# Fitting a helical minibinder to a Rhodococcus acetyltransferase domain protein

This site on an acetyltransferase domain protein from Rhodococcus mixes aromatic and aliphatic side chains with acids, arginines and exposed backbone. A binder has to cover the greasy parts while leaving the polar groups either partnered or open to water.

Target sequence: MLELRRTDGSDPEFRALAAALDGDLHSRYGNDQDAYTGFNELAADAVVVVAYEEGIAVGCGAFRPHDEHRVELKRMYVADTHRGRGIARAVLGALEEWARRAGFAGAVLETGVLQTEAMALYRRSGYEEVENFGPYIGMPLSVCFAKVL

The starting minibinder, 83 residues long: SRESAEERARLMAELRDVAWRISLRAMLSPSGEDDGIEFFRAFREETRGFSDDGLREAIRQLGDAEDVRDAMRVLRRLAERAR

The two are predicted to dock like this:
Amino acid sequence: MLELRRTDGSDPEFRALAAALDGDLHSRYGNDQDAYTGFNELAADAVVVVAYEEGIAVGCGAFRPHDEHRVELKRMYVADTHRGRGIARAVLGALEEWARRAGFAGAVLETGVLQTEAMALYRRSGYEEVENFGPYIGMPLSVCFAKVL
Amino acid sequence: SRESAEERARLMAELRDVAWRISLRAMLSPSGEDDGIEFFRAFREETRGFSDDGLREAIRQLGDAEDVRDAMRVLRRLAERAR
């Protein structure tokens, strides 16, 4: 029923879901999102998982190497018609497994302070809040999380 | 020095991006997942001891690699020179 497919940032289904995510973020943060959009751009070489239900792409997530030991998770999204079904958790688990197999010891991520459902997911998945890192340092709408894989 | 450490960090980041693209292409192929994982693990282990010049050479040569198996041969040769 739920199928997870590994792909990259050039995948058209991923791009459509990423655009839907950008629309949701714009609705929540307005002009403040413009300061963050450059940090969220993914190159075609990003690791991507797309979730399909009944042949329809309904969720996604991605990662890139962050440093020698950790990946950064990005672009976690589930279409609102399919939320509450464990899809985001399944995508997150697949990304973590892939990162672990590639030899990474940890994962980090940033999310917006208004993304309460995302923060709850990460906490339930073993992530802990950490000080903001990289481009998110000094950004008041960003909360950062980390997990040992 | 701070400038020297910053230059090494920049070289390592650039080399990691090159190696990751090679690994990702292999991992997305039907039969290449293990080769891609093996290459990236070897890359991380073997390049820790490279000089800055070794990192610059690796960026150049891995950037020219045809596929993950060619990249692995290149990496092993570079690692032998660095020992």

Every structure here is a prediction, and every effect on binding is computed from the modelled interface rather than measured. Each variant is made from the current lead, initially the starting design, and compared with it. All swaps are in the binder.

## The nonpolar patch and helix 2

The first variant combines W20M and I37D. On binder helix 1, Trp20 lies against the target's Val47, Phe63, Pro65, Ala102 and Phe104, while Ile37 on helix 2 rests on target Arg101. Predicted affinity decreases sharply, and no reliable binding pose emerges. Losing the broad indole and putting a charge at a packing position could each be responsible.

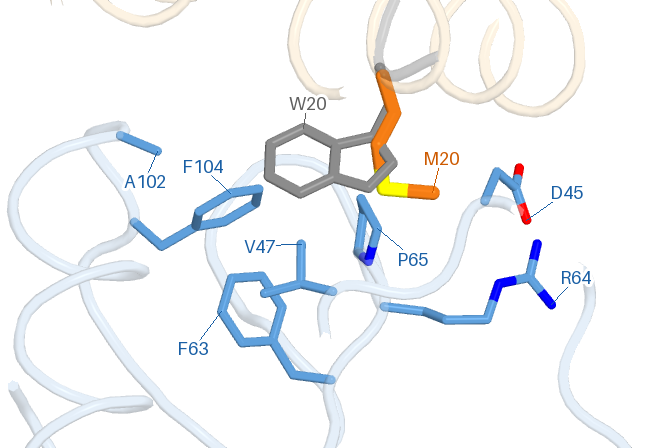
W20M laid onto the earlier design's pose, with the old side chain gray, the new one orange and target residues, including Val47, Phe63 and Phe104, blue. Here and below, any dashes link polar atoms that lie close in one sampled model; the description keeps to bonds found in a majority of the models.

R44E and R48Y alter helix 2, where Arg44 hydrogen-bonds to the backbone of target Glu68 and Gly103, and Arg48 forms a salt bridge with that glutamate. The result is a large decrease in predicted affinity, with the binder's placement uncertain. Removing positive charges while adding an acid near target Glu68 may create repulsion.

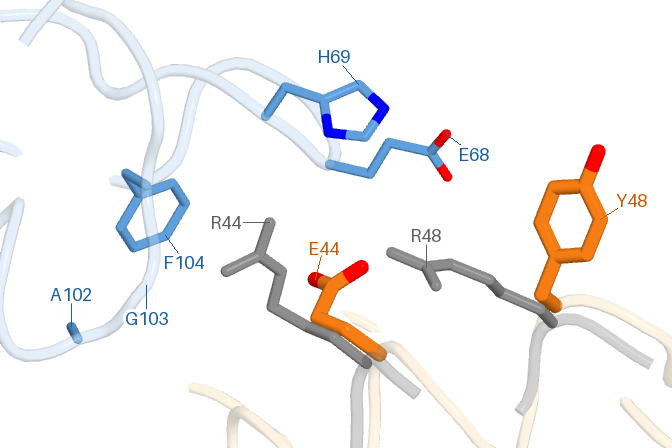
R44E and R48Y beside target Glu68, His69 and Gly103.

I37Q changes only the isoleucine resting on target Arg101. Predicted affinity drops steeply, and the complex has no dependable pose. The stem of an arginine is hydrocarbon, and glutamine's amide is probably a poor partner for it.

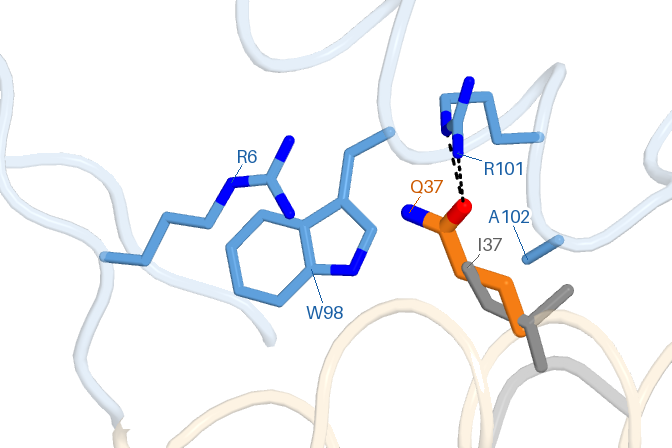
I37Q with target Trp98, Arg101 and Ala102.

## The acidic edges and their neighbours

Next come M12R and D34E. The binder's Met12, on helix 1, has no consistent target contact, and its Asp34, on helix 2, pairs with target Arg101. Predicted affinity increases, and both swaps enter the current lead. Arg12 now forms a salt bridge with target Glu68, while Glu34 has no steady partner in this model. The new charge pair is a plausible cause, though neither swap is tested alone.

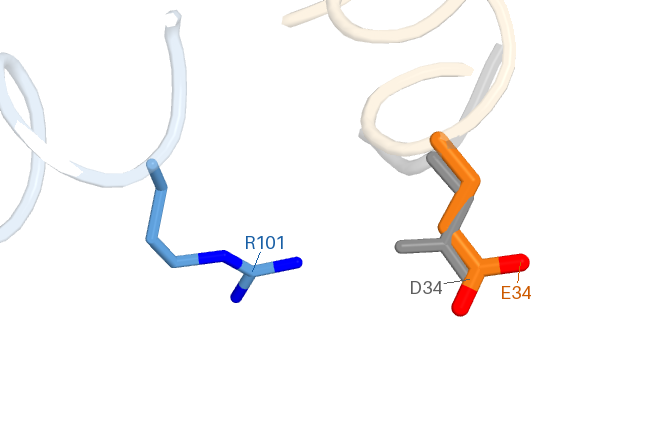
D34E near target Arg101.

R16K keeps the charge of a helix 1 residue that lies against target Asp67. Predicted affinity falls a long way, leaving no trustworthy pose. Lysine may be unable to reproduce the reach and flat packing surface of arginine's guanidinium group.

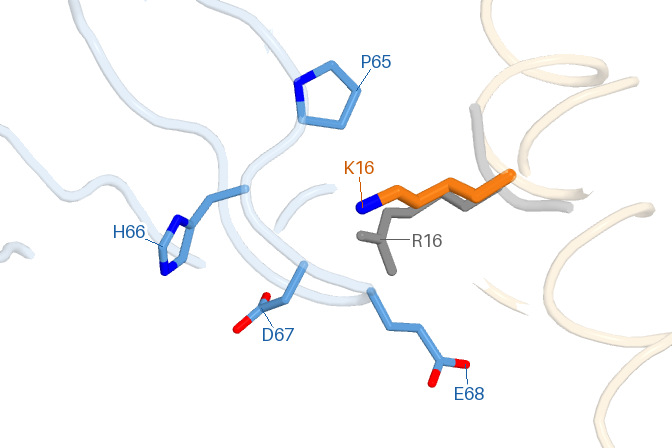
R16K alongside target Pro65, His66, Asp67 and Glu68.

L24I moves the branch point of a helix 1 side chain that touches target Asp45, Ala46 and Val47. This raises predicted affinity, so the swap is kept. Ile24 still meets Asp45 and Val47 but no longer Ala46. A better shape match is possible, but the contacts don't explain the gain.

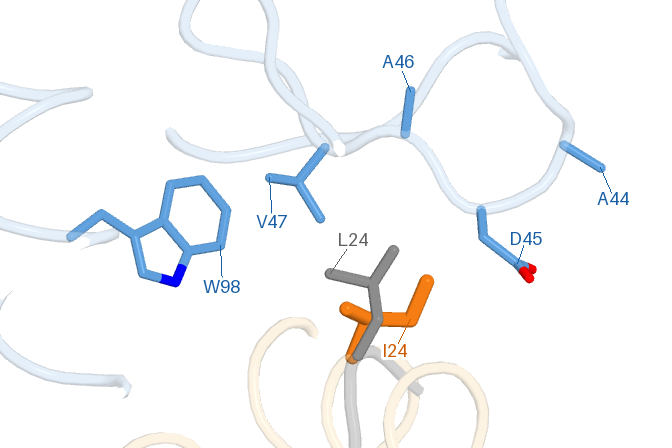
L24I against target Asp45, Ala46 and Val47.

E33Q and R44M neutralize a pair of helix 2 residues: Glu33, which forms salt bridges with target Arg6 and Arg101, and Arg44, which bonds to the target backbone. A large decrease in predicted affinity follows, without a credible pose. An amide cannot balance those arginines as a carboxylate does, which makes E33Q a suspect, although R44M may contribute.

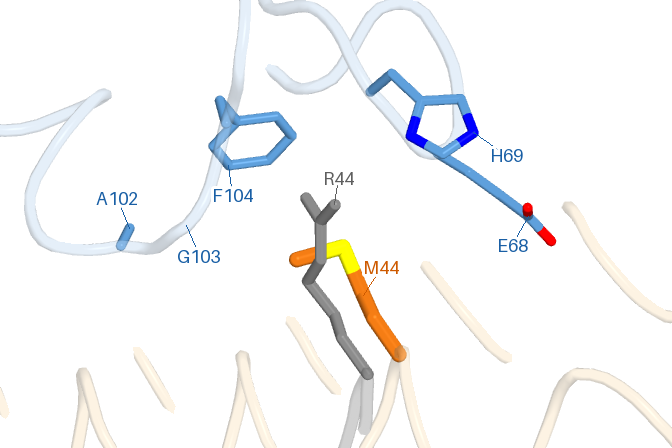
R44M near target Glu68, Gly103 and Phe104.

## Around the target's aromatic residues

W20Y exchanges one aromatic ring system for another. In the current lead, Trp20 covers target Val47, Phe63, Pro65 and Phe104, and both touches Asp45 and hydrogen-bonds to its backbone. Predicted affinity decreases greatly, and the binder cannot be placed with confidence. Tyrosine probably cannot match the indole's breadth or the position of its NH donor.

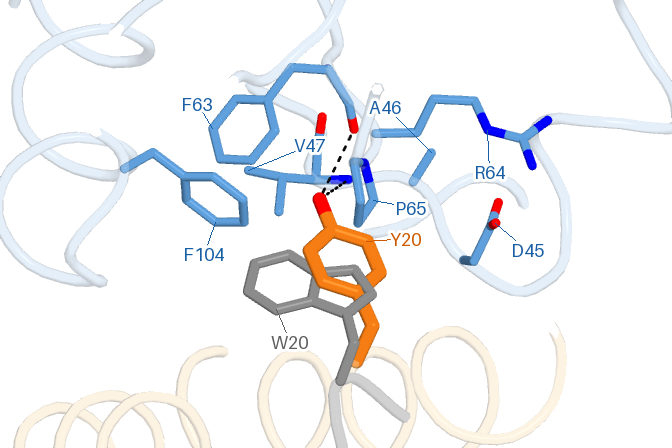
W20Y among target Asp45, Val47, Phe63, Pro65 and Phe104.

M27Q replaces a helix 1 methionine lying on target Trp98, and R44N shortens the arginine bonded to the backbone of target Glu68 and Gly103. Predicted affinity goes up, making this the current lead. Gln27 hydrogen-bonds to Trp98, while Asn44 only grazes target Ala102. Binder Arg16 also gains contact with target Glu68, and binder Leu28 leaves target Asp8. The new hydrogen bond may help, but the firmer lesson is that Arg44 is replaceable here.

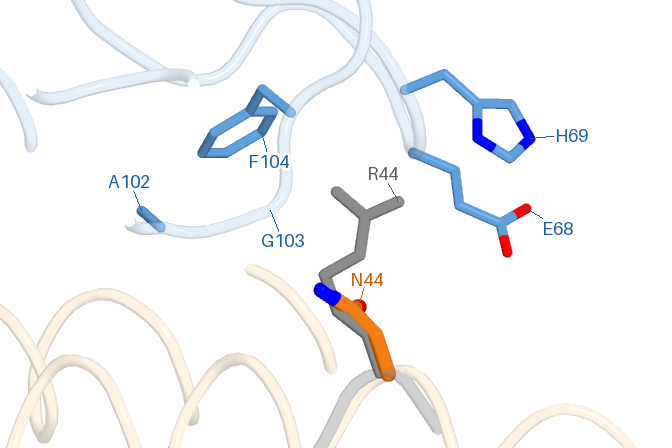
R44N with target Glu68, Ala102 and Gly103.

E34Y and R41Q both sit on helix 2. In the current lead, Glu34 forms a salt bridge with target Arg101, and Arg41 bonds to the backbone of target Arg100 and Arg101 while touching Gly103. Predicted affinity is much lower. Tyr34 finds no steady partner, and Gln41 keeps only the bond to Arg101. Binder Glu33 loses its salt bridges too, suggesting a wider disturbance of the charge network.

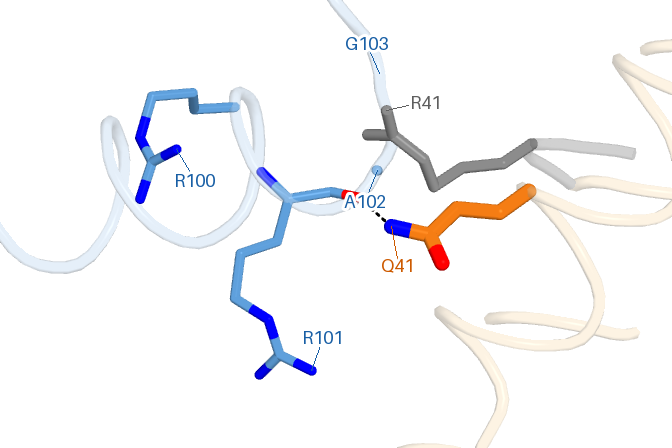
R41Q beside target Arg100, Arg101 and Gly103.

D17Q removes a helix 1 acid close to the like-charged target Asp45, and Q27N shortens the amide bonded to target Trp98. Together they cause a steep decrease in predicted affinity. Gln17 has no stable contact, Asn27 touches Trp98 without the hydrogen bond, and binder Leu28 comes off that ring. Poorer contact there may outweigh any relief of repulsion.

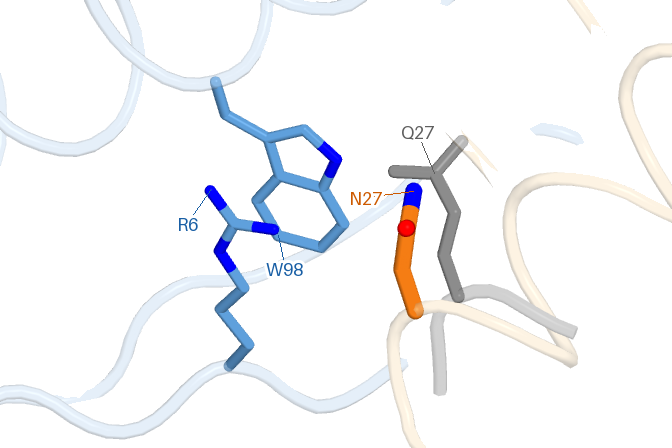
Q27N with target Arg6 and Trp98.

## The face around target Arg101 and the Asp45 loop

I24V and I37V each trim away a carbon, from Ile24 against target Asp45 and Val47 and from Ile37 against target Arg101. Predicted affinity decreases substantially. Val24 retains only Val47, while Val37 touches Arg101 and Ala102. Smaller side chains may fill the interface less well, but their separate effects are unknown.

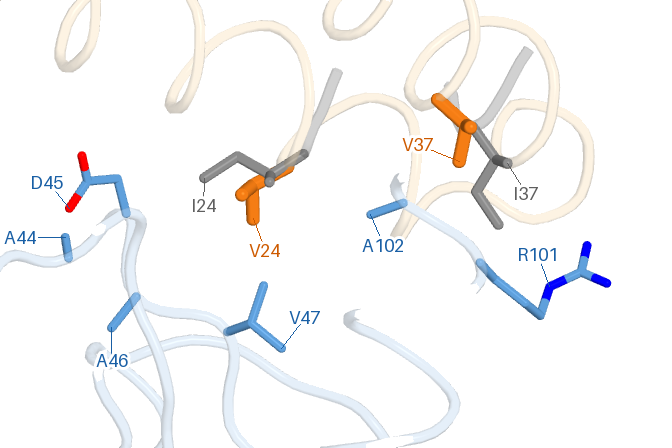
I24V and I37V with target Asp45, Val47, Arg101 and Ala102.

R21T changes a helix 1 arginine that now just brushes target Ala44 and Asp45, while E33Q takes the charge from the partner of target Arg6 and Arg101. Predicted affinity plunges, and no convincing pose remains. Since E33Q has now fared this way with different companion swaps, the lost carboxylate is a likely common cause.

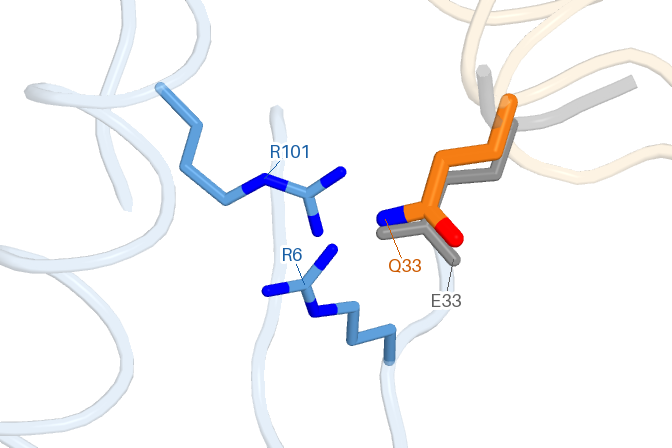
E33Q near target Arg6 and Arg101.

I37F puts an aromatic ring in place of the isoleucine on target Arg101. The decrease in predicted affinity is large. Phe37 reaches target Trp98 and Ala102 as well as Arg101, but binder Gln27 loses its bond to Trp98, and binder Glu33 its bridge to target Arg6. The ring seems to gain packing at its polar neighbours' expense in this setting.

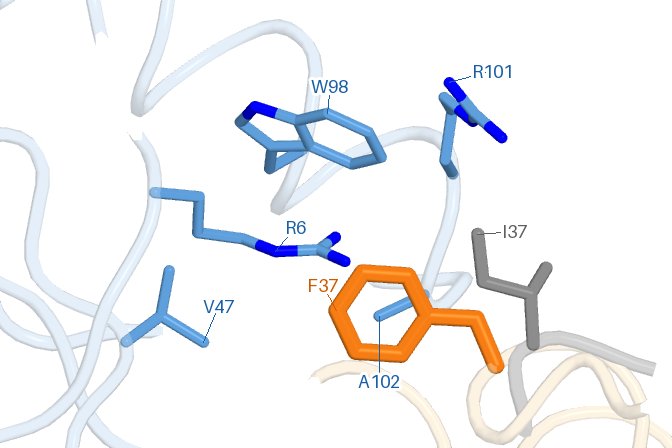
I37F among target Arg6, Trp98, Arg101 and Ala102.

Another variant pairs I37F with R41W, replacing both the isoleucine on target Arg101 and the arginine bonded to the backbone of target Arg100 and Arg101. Predicted affinity increases, and both swaps are carried forward. Phe37 again contacts Trp98, Arg101 and Ala102, and Trp41 bonds to the Arg101 backbone. This time the binder's Gln27 and Glu33 keep their polar contacts.

R41W is the only difference from the previous variant, so it helps when Phe37 is present. Sitting one helical turn away, it may let the phenyl ring settle differently. Its effect beside Ile37 is untested.

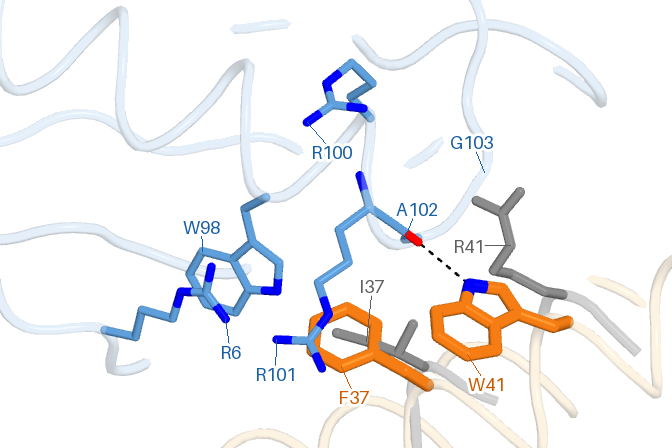
R41W and I37F with target Trp98, Arg100, Arg101 and Ala102.

R21Y and E34N replace the arginine skimming target Ala44 and Asp45 and the glutamate paired with target Arg101. Predicted affinity falls heavily, with no well-defined pose. Either the lost salt bridge or an uncharged ring beside the acidic loop could be at fault.

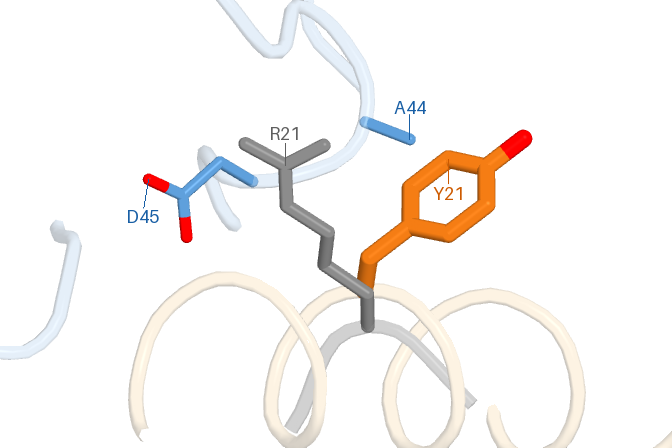
R21Y beside target Ala44 and Asp45.

R21H changes that same lightly engaged arginine, and Q27E turns the amide bonded to target Trp98 into an acid. Predicted affinity ends up far below that of the current lead. His21 scarcely meets target Asp45. Glu27 switches to target Arg6, making a salt bridge and a backbone hydrogen bond, while binder Glu33 loses its own bridge to that residue. The acids may be competing for one arginine.

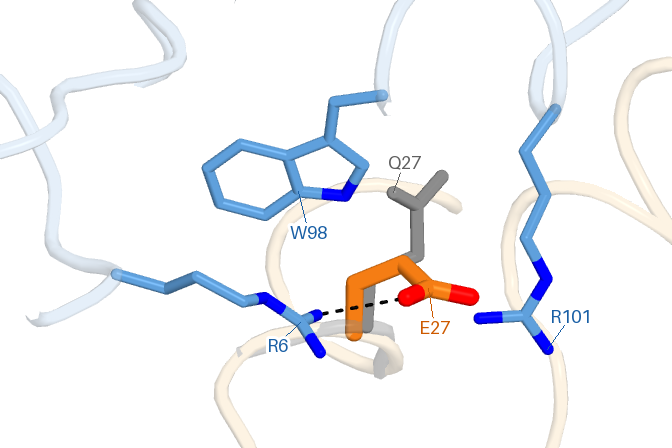
Q27E with target Arg6, Trp98 and Arg101.

R21Y is also combined with E33N, altering the arginine near target Asp45 and the acid bridging target Arg6 and Arg101. Predicted affinity decreases sharply, and the pose is unresolved. This fits a need for charge at binder position 33, although every variant that replaces Arg21 also fares badly.

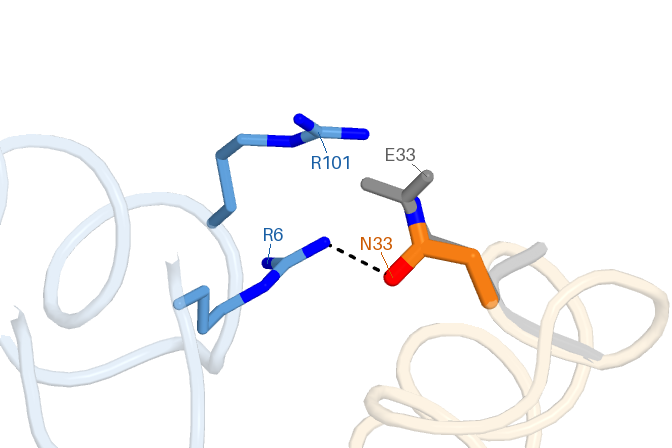
E33N near target Arg6 and Arg101.

## The interface as a whole

The best design is the I37F and R41W variant, which also carries M12R, L24I, M27Q, D34E and R44N. Its interface is modelled confidently, and its predicted affinity is far above that of the starting design.

Final sequence: SRESAEERARLRAELRDVAWRISIRAQLSPSGEEDGFEFFWAFNEETRGFSDDGLREAIRQLGDAEDVRDAMRVLRRLAERAR

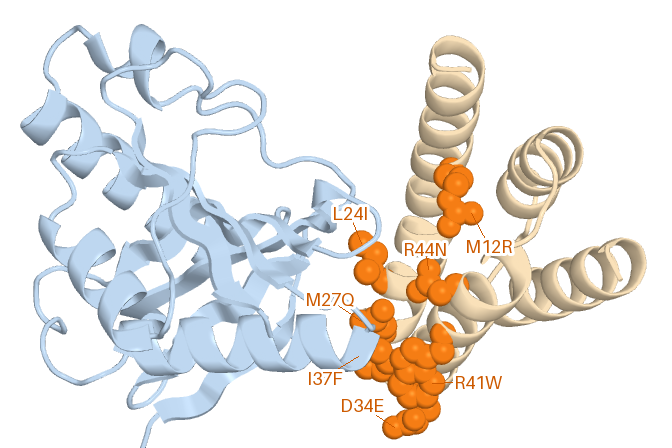
The final complex, with the target pale blue, the binder pale orange and side chains that differ from the start as orange spheres.

On binder helix 1, the predictions favor tryptophan at 20 over the target's Val47, Phe63, Pro65 and Phe104, isoleucine at 24 beside it, and at 27 a neutral amide long enough to bond with target Trp98. Arginines at 12 and 16 suit the target's acidic Asp67 and Glu68.

On helix 2, they favor acids at 33 and 34 facing the target's arginines, and nonpolar packing at 37, where phenylalanine pays off only alongside Trp41. Binder Leu28 and Phe40 add packing but are never varied, and position 44 can do without arginine.

The predictions argue against shrinking Trp20, making position 37 polar, or substituting lysine for Arg16. Paired swaps also caution against neutralizing Glu33 or Glu34, replacing Arg21, or putting an acid at 27. Above all, they favor added contacts that leave the polar network around target Arg6, Trp98 and Arg101 intact.